A tyrosine on one helix of the target, a GxxExxY protein from Candidatus Magasanikbacteria, lay at the heart of the site addressed here by a 118-residue nanobody. The structures and binding outcomes described below were all computed, not measured.

Target sequence: MVNNNYTLRRNDLLYPELSYKINGVLFGVHNAIGGNNLERYVQKAVAIGLKKVRLKFEEQYYVPIKYNDKIVGKYFLDFLIEDKVVLELKRGRFIPKNIYSQVGQYLDSLGFKLAIIGCFAQDCVVIKRIVNHNLFS

Starting nanobody: EVQLQESGGGLVQAGGSLRLSCAASGSLTDFDIVGWYRQAPGKQREVVAVIFGGDITLYVDSVKGRFTISRDNAKNTVYLQMNSLKPEDTAVYYCNVAALLSGRPAEWGKGTLVTVSS

Co-folded model of the target and the binder:
């Protein structure tokens, strides 16, 4: 008799095991410190959580904004996890539409497939996934 | 489970100082985050100062330079030295500890009232 193991992937589910660990960290941090805290407090708590689940990550990952090979600006991702998944932390429940476009642009320029946005609201964490559709063509 | 007991609150004139203490019934080294929150009447509870792991501290901007968080692991006690107190520092101050991803709930003290008169 063959045991069925769960191996099902949804069409839009990228890095399912990595995403599960990241989401668990976000929920665990919110459970411990709540949502109405300083961004740098939340970021440091998330960094501790990522270490506890033994994920490799970089904090404040530098992204130069270039025009004609000249740096005209810069951006810092909150986390790059396992060299694969961008994680952005926000306060509140609402994510402005320009943030989706901005993150998608960074994914495309950097060649990453997935970003997760963790929104720390007072009563919950809201998790949004942004998928880089250009890498599937 | 750990129990937390705050002490050191009271009435003080603006410009004065107080030192809050939080005695823990167990080892503080078991927690990833140890700190102080406060709640003024009619406001949400806010972080005041925290210690991450061993040494990393964070303060809310309104107390930076005036308040100092510290701990004595041998005594399982967390301190908040509050200098140059202002009437807007009036609040109930809570000690808090958290072990991230442990499945245990965060632990809170019962609070100690600090009143700063003008």
């Amino acid at each position: 008799m063959v045991n069925n193991n769960y191996t099902l992937r949804r069409n839009d589910l990228l890095y399912p095991e990595l995403s599960y660990k990241i989401n668990g960290v976000l929920f665990g941090v919110h459970n411990a410190i709540g949502g109405n805290n300083l961004e740098r407090y939340v970021q440091k708590a998330v960094a501790i959580g990522l270490k506890k689940v033994r994920l490799k990550f970089e904090e404040q990952y530098y992204v130069p904004i270039k025009y004609n090979d000249k740096i005209v600006g810069k951006y810092f991702l909150d986390f790059l996890i396992e060299d694969k998944v961008v994680l952005e932390l926000k306060r509140g429940r609402f994510i402005p539409k320009n943030i989706y476009s901005q993150v998608g642009q960074y994914l495309d320029s950097l060649g990453f497939k997935l970003a997760i946005i963790g929104c720390f609201a007072q009563d919950c964490v809201v998790i949004k996934r942004i998928v880089n559709h250009n890498l599937f063509s | 489970e750990v129990q937390l007991q705050e002490s050191g609150g009271g009435l003080v004139q603006a410009g004065g100082s107080l030192r809050l203490s939080c005695a823990a019934s167990g080892s503080l080294t078991d927690f990833d985050i140890v700190g102080w929150y406060r709640q003024a009447p009619g406001k949400q509870r806010e972080v005041v100062a925290v210690i991450f792991g061993g040494d990393i501290t964070l303060y809310v901007d309104s107390v930076k330079g005036r308040f100092t968080i510290s701990r004595d692991n041998a005594k399982n006690t967390v301190y908040l030295q509050m200098n140059s107190l202002k009437p807007e520092d009036t609040a109930v101050y809570y000690c808090n500890v958290a072990a991230l991803l442990s499945g245990r709930p965060a632990e809170w003290g019962k609070g100690t009232l600090v009143t700063v008169s003008s």

Numbering runs sequentially along each chain, without an antibody scheme. Initially, target Tyr41 was surrounded by binder Ile33, Tyr37, Val47, Val50, Phe52 and Leu58. Binder Asp32 in CDR1 formed a salt bridge with target Lys52, while Leu100 and Leu101 in CDR3 covered a largely nonpolar helical surface. Each design was built on and compared with the baseline, the best sequence up to that point.

Replacing aspartate 32 with tryptophan and leucine 100 with methionine made the modelled interaction much weaker. Trp32 lay against target Val25, Gly49 and Lys52 without the salt bridge. Met100 gave up the leucine's contacts with target Val29, Ala45 and Ile48, only grazing Val53. The nanobody shifted, and neither replacement could be blamed alone.

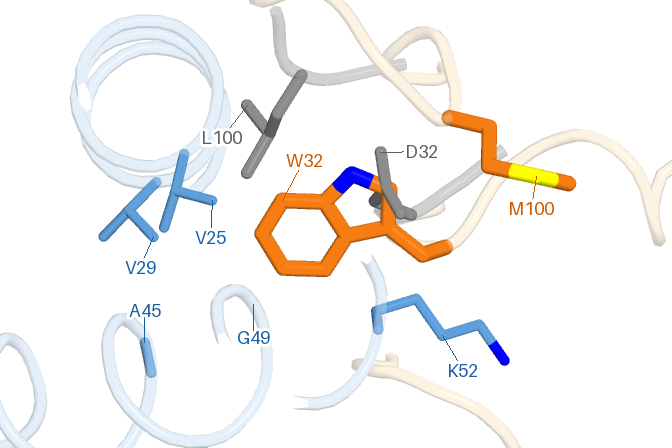
Aspartate 32 to tryptophan and leucine 100 to methionine near target Val25, Val29 and Lys52, with old side chains gray (overlaid on the new pose), new ones orange and target residues blue. Here and below, any dashes link polar atoms that lie close in one sampled model; some don't hold up in repeat predictions, and the text doesn't count them.

Aspartate 32 to phenylalanine, on its own, was predicted to impair binding severely. No reliable pose emerged. The aspartate had touched target Ile48 and paired with Lys52, so exchanging its charge for a bulky ring probably removed an anchor.

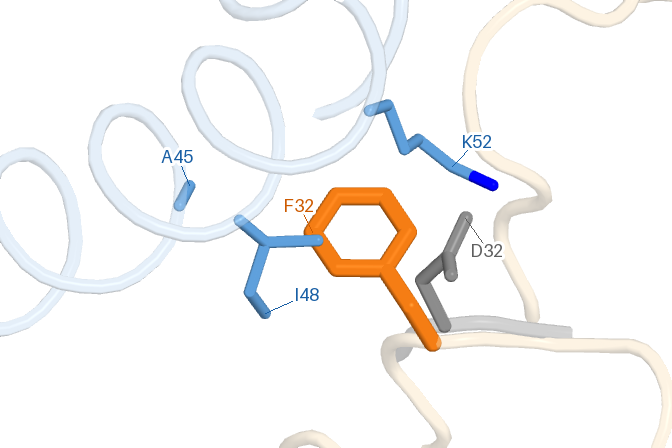
Aspartate 32 to phenylalanine, overlaid on the earlier pose beside target Ile48 and Lys52.

With phenylalanine 52 changed to leucine in CDR2, predicted affinity rose, and this design became the baseline. Leucine kept the ring's contacts with target Tyr41, Lys44 and Ile48 and added Ala45, although the backbone of binder Tyr59 lost a hydrogen bond to target Arg40. The smaller, branched side chain may have fitted the helix more comfortably.

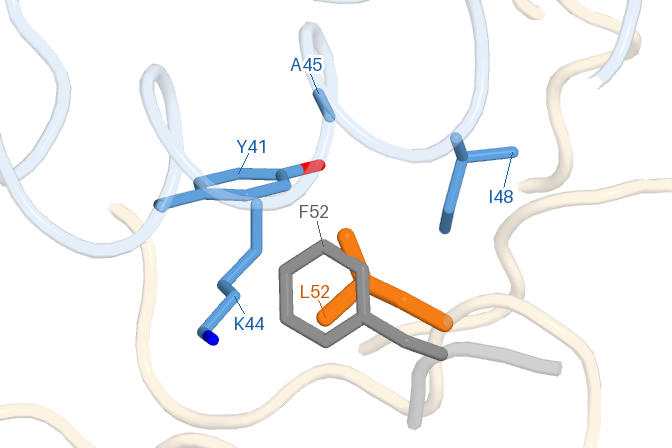
Phenylalanine 52 to leucine among target Tyr41, Lys44, Ala45 and Ile48.

Three CDR3 replacements, alanine 98 to serine, arginine 104 to threonine and alanine 106 to leucine, were together expected to hurt greatly. Ser98 pressed more closely on target Ala32, but the other positions lost their faint contacts with target Asn31 and Ala32. Packing on target Leu38, Tyr41 and Ala45 also diminished, suggesting that the loop change unsettled the wider interface.

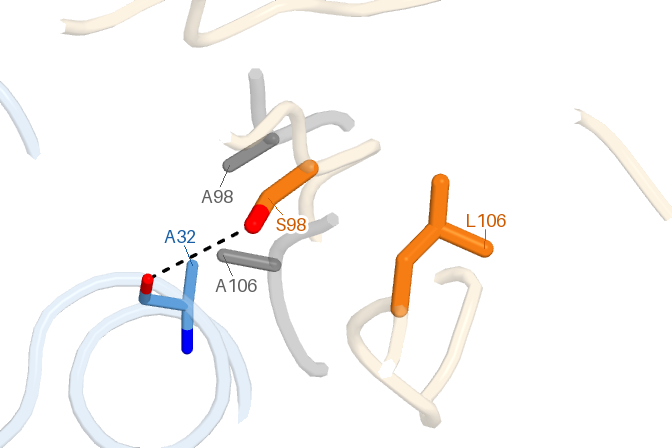
Alanine 98 to serine and alanine 106 to leucine near target Ala32.

Combining isoleucine 33 to valine, leucine 100 to isoleucine and glycine 103 to phenylalanine left predicted affinity about level, and the baseline stood. Val33 still met target Tyr41, and Phe103 found no lasting partner. Ile100 lost target Val29 but gained a backbone hydrogen bond to Lys52, while binder Tyr37 lost its bond to target Tyr41. These changes may have offset one another.

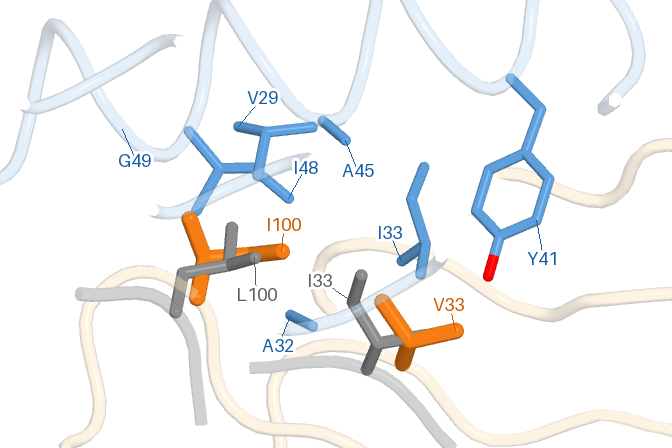
Leucine 100 to isoleucine and isoleucine 33 to valine near target Val29, Tyr41 and Ile48.

A design carrying aspartate 32 to asparagine, leucine 52 to phenylalanine and glycine 103 to phenylalanine was predicted to bind far more weakly. It had no dependable pose. Asparagine resembles aspartate but cannot form the salt bridge with target Lys52, a plausible cause, though the design also undid the favorable leucine.

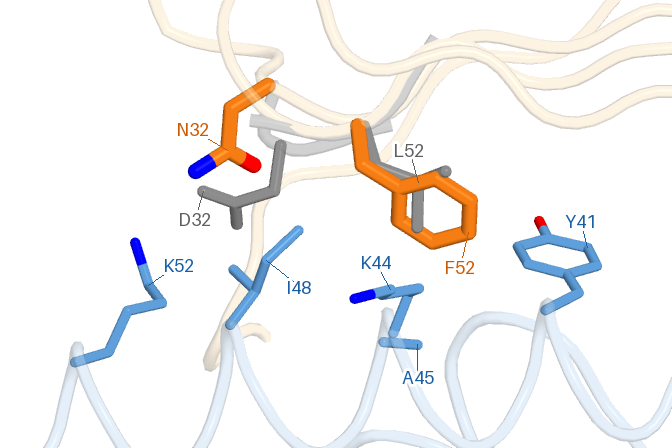
Leucine 52 to phenylalanine and aspartate 32 to asparagine, overlaid on the earlier pose near target Tyr41, Ile48 and Lys52.

With isoleucine 33 to valine, alanine 98 to glycine and proline 105 to arginine, predicted affinity fell sharply. The complex could not be placed with confidence. Ala98 and Pro105 had only brushed target Ala32 and Asn31, so lost contacts explained little. Adding glycine and removing proline may have loosened CDR3.

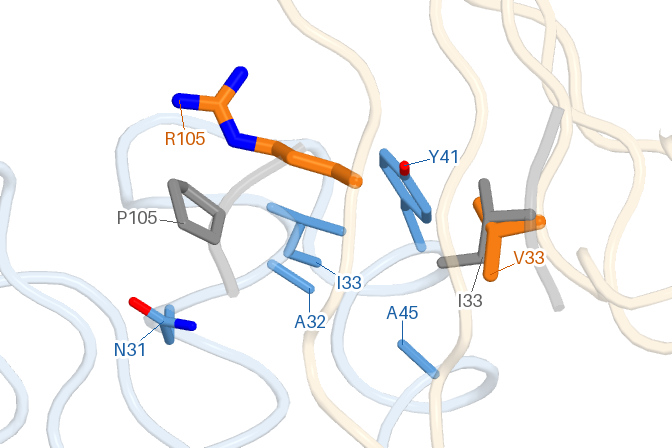
Isoleucine 33 to valine and proline 105 to arginine, overlaid on the earlier pose near target Asn31, Ala32 and Tyr41.

Glycine 53 to glutamate with leucine 100 to isoleucine strengthened the modelled interaction, and both were carried forward. Glu53 in CDR2 rested on target Ile48, which glycine had scarcely reached. Ile100 kept target Val29 and Ile48, gave up Ala45 and made the backbone hydrogen bond to Lys52. Either replacement could have contributed.

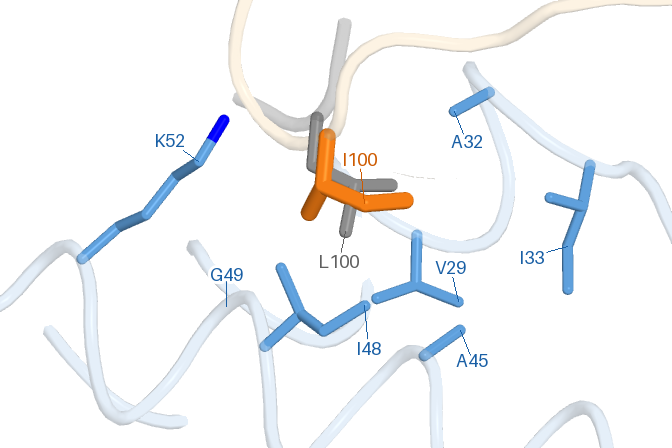
Leucine 100 to isoleucine among target Val29, Ile48 and Lys52.

Alanine 98 to valine, leucine 101 to threonine and arginine 104 to tyrosine were predicted to impair binding markedly. Val98 packed against target Ala32, which Tyr104 just touched. Thr101 met target Lys52 instead of the leucine's Val25, Gly28 and Gly49, and binder Ile100 lost its hydrogen bond. Glycines leave a helix surface open, and short, polar threonine probably could not fill that space.

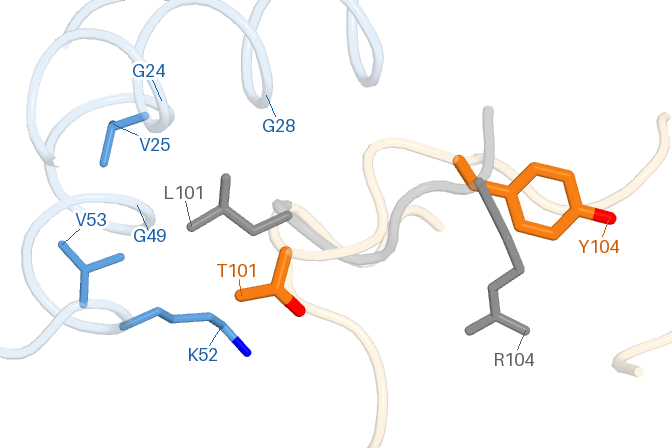
Leucine 101 to threonine and arginine 104 to tyrosine, with target Val25, Gly28, Gly49 and Lys52.

When glutamate 53 was changed to phenylalanine and leucine 101 to serine, the modelled interaction became far weaker. No trustworthy pose was obtained. Serine presumably left the same hollow empty, but the ring introduced near target Ile48 may also have mattered.

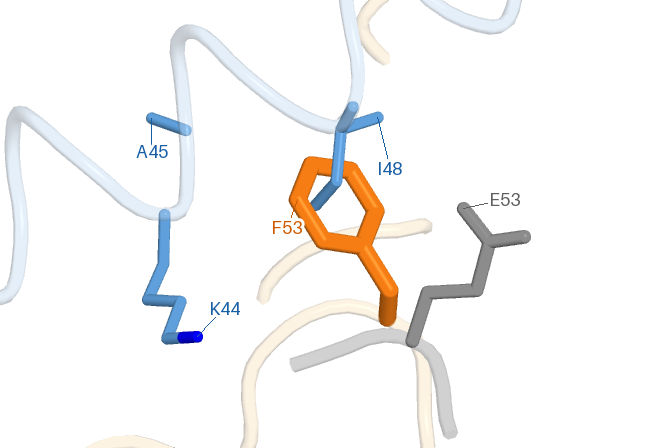
Glutamate 53 to phenylalanine, overlaid on the earlier pose near target Lys44, Ala45 and Ile48.

Isoleucine 100 to tyrosine alone was expected to hurt considerably. The ring spread over target Val25, Gly28, Val29, Gly49 and Lys52, but the Ile48 contact and backbone hydrogen bond disappeared. The nanobody moved, pulling its Ile33 and Val47 off target Tyr41. Tyrosine was apparently too large for the original arrangement.

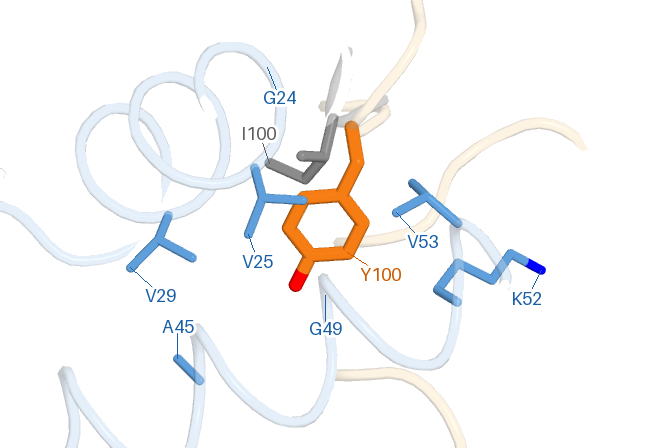
Isoleucine 100 to tyrosine near target Val25, Val29 and Lys52, with the old binder overlaid on the new pose.

With threonine 29 to serine, alanine 99 to isoleucine and alanine 106 to glycine, the nanobody was predicted to bind more tightly and became the new baseline. Position 29 in CDR1 still had no steady target contact, and Ile99 only skimmed target Ala32 and Lys52. Gly106 formed a backbone-to-backbone hydrogen bond with target Ala32, perhaps because losing the methyl group allowed a closer approach, although its contribution was not isolated. Binder Leu52 lost contact with target Ile48.

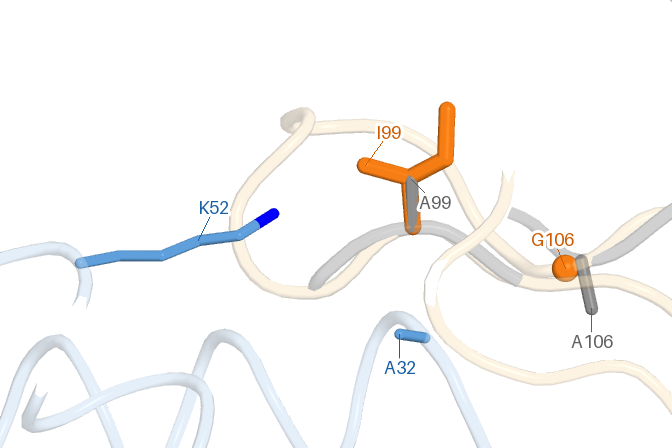
Alanine 106 to glycine and alanine 99 to isoleucine beside target Ala32 and Lys52.

Changing leucine 101 to isoleucine lowered predicted affinity. The isomer kept target Val25 and Gly49 but lost Gly28, and binder Leu52 regaining target Ile48 did not compensate. Branching nearer the backbone probably suited the hollow less well, despite similar hydrophobicity.

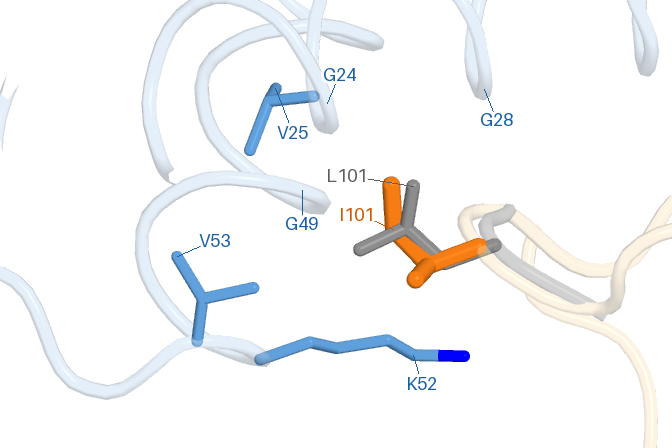
Leucine 101 to isoleucine among target Val25, Gly28 and Gly49.

Aspartate 32 to tryptophan, this time alone, was predicted to impair binding heavily. The indole lay across target Gly28, Val29, Ile48 and Gly49, and the salt bridge was gone. In the displaced pose, binder Ile33, Tyr37 and Val47 lost interactions with target Tyr41, again suggesting that the aspartate held the nanobody in register.

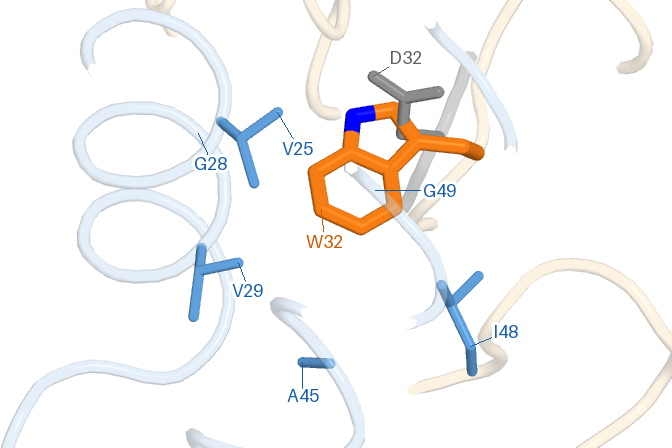
Aspartate 32 to tryptophan near target Gly28, Val29 and Ile48, with the old binder overlaid on the new pose.

Aspartate 32 to glutamate, leucine 52 to phenylalanine and leucine 101 to phenylalanine together weakened the modelled interaction. Glu32 preserved the salt bridge, Phe52 reached target Ile48, and Phe101 extended to target Gly24, Lys52 and Val53. The broader contacts did not explain the decline, though phenylalanine had already been less favorable at binder position 52.

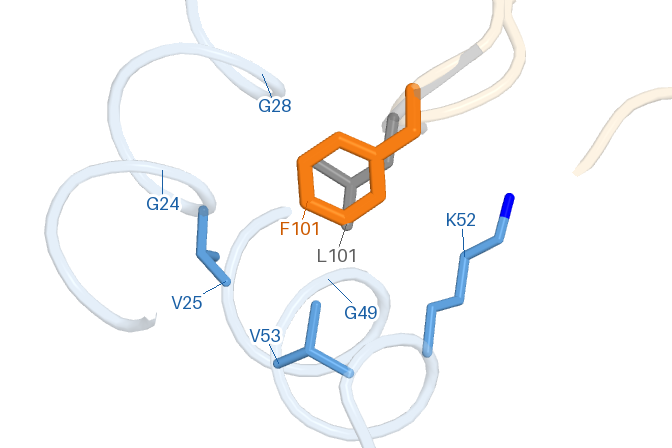
Leucine 101 to phenylalanine among target Gly24, Val25, Gly28, Gly49, Lys52 and Val53.

Isoleucine 33 to valine by itself left predicted binding essentially unchanged and was not retained. Valine still packed against target Tyr41, although binder Tyr37 lost its hydrogen bond to that residue. The shorter side chain seemed sufficient.

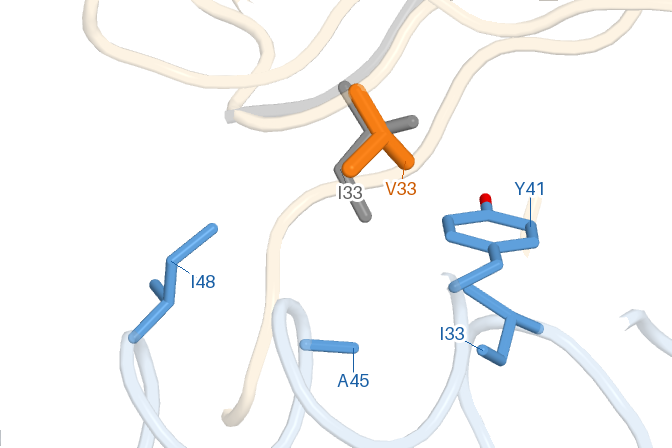
Isoleucine 33 to valine near target Tyr41, Ala45 and Ile48.

The best design carried Ser29, Leu52, Glu53, Ile99, Ile100 and Gly106 and was predicted to bind far more tightly than the starting nanobody. Its confidently modelled interface also showed a salt bridge between binder Glu53 and target Lys51.

Final sequence: EVQLQESGGGLVQAGGSLRLSCAASGSLSDFDIVGWYRQAPGKQREVVAVILEGDITLYVDSVKGRFTISRDNAKNTVYLQMNSLKPEDTAVYYCNVAIILSGRPGEWGKGTLVTVSS

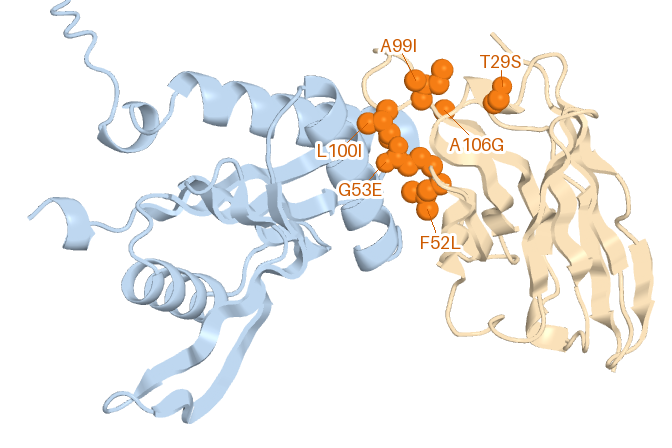
The final complex, with the target pale blue, the binder pale orange and side chains that differ from the start as orange spheres.

Overall, the predictions favored a nonpolar collar around target Tyr41, formed by binder Val47, Val50, Leu58, isoleucine or valine at 33, and leucine rather than phenylalanine at 52. They favored aspartate at binder position 32, facing target Lys52, and the preferred design added glutamate at 53, facing target Lys51. In CDR3, they favored leucine at 101 over the target's glycine-lined hollow and, as parts of combined replacements, isoleucine at 100 against target Ile48 and glycine at 106 beside target Ala32. They argued against aromatic residues at binder positions 32 and 100, and designs lacking the charge at 32 or carrying a small polar residue at 101 all fared poorly. Larger side chains that touched more of the target brought no predicted benefit when they displaced the nanobody from target Tyr41.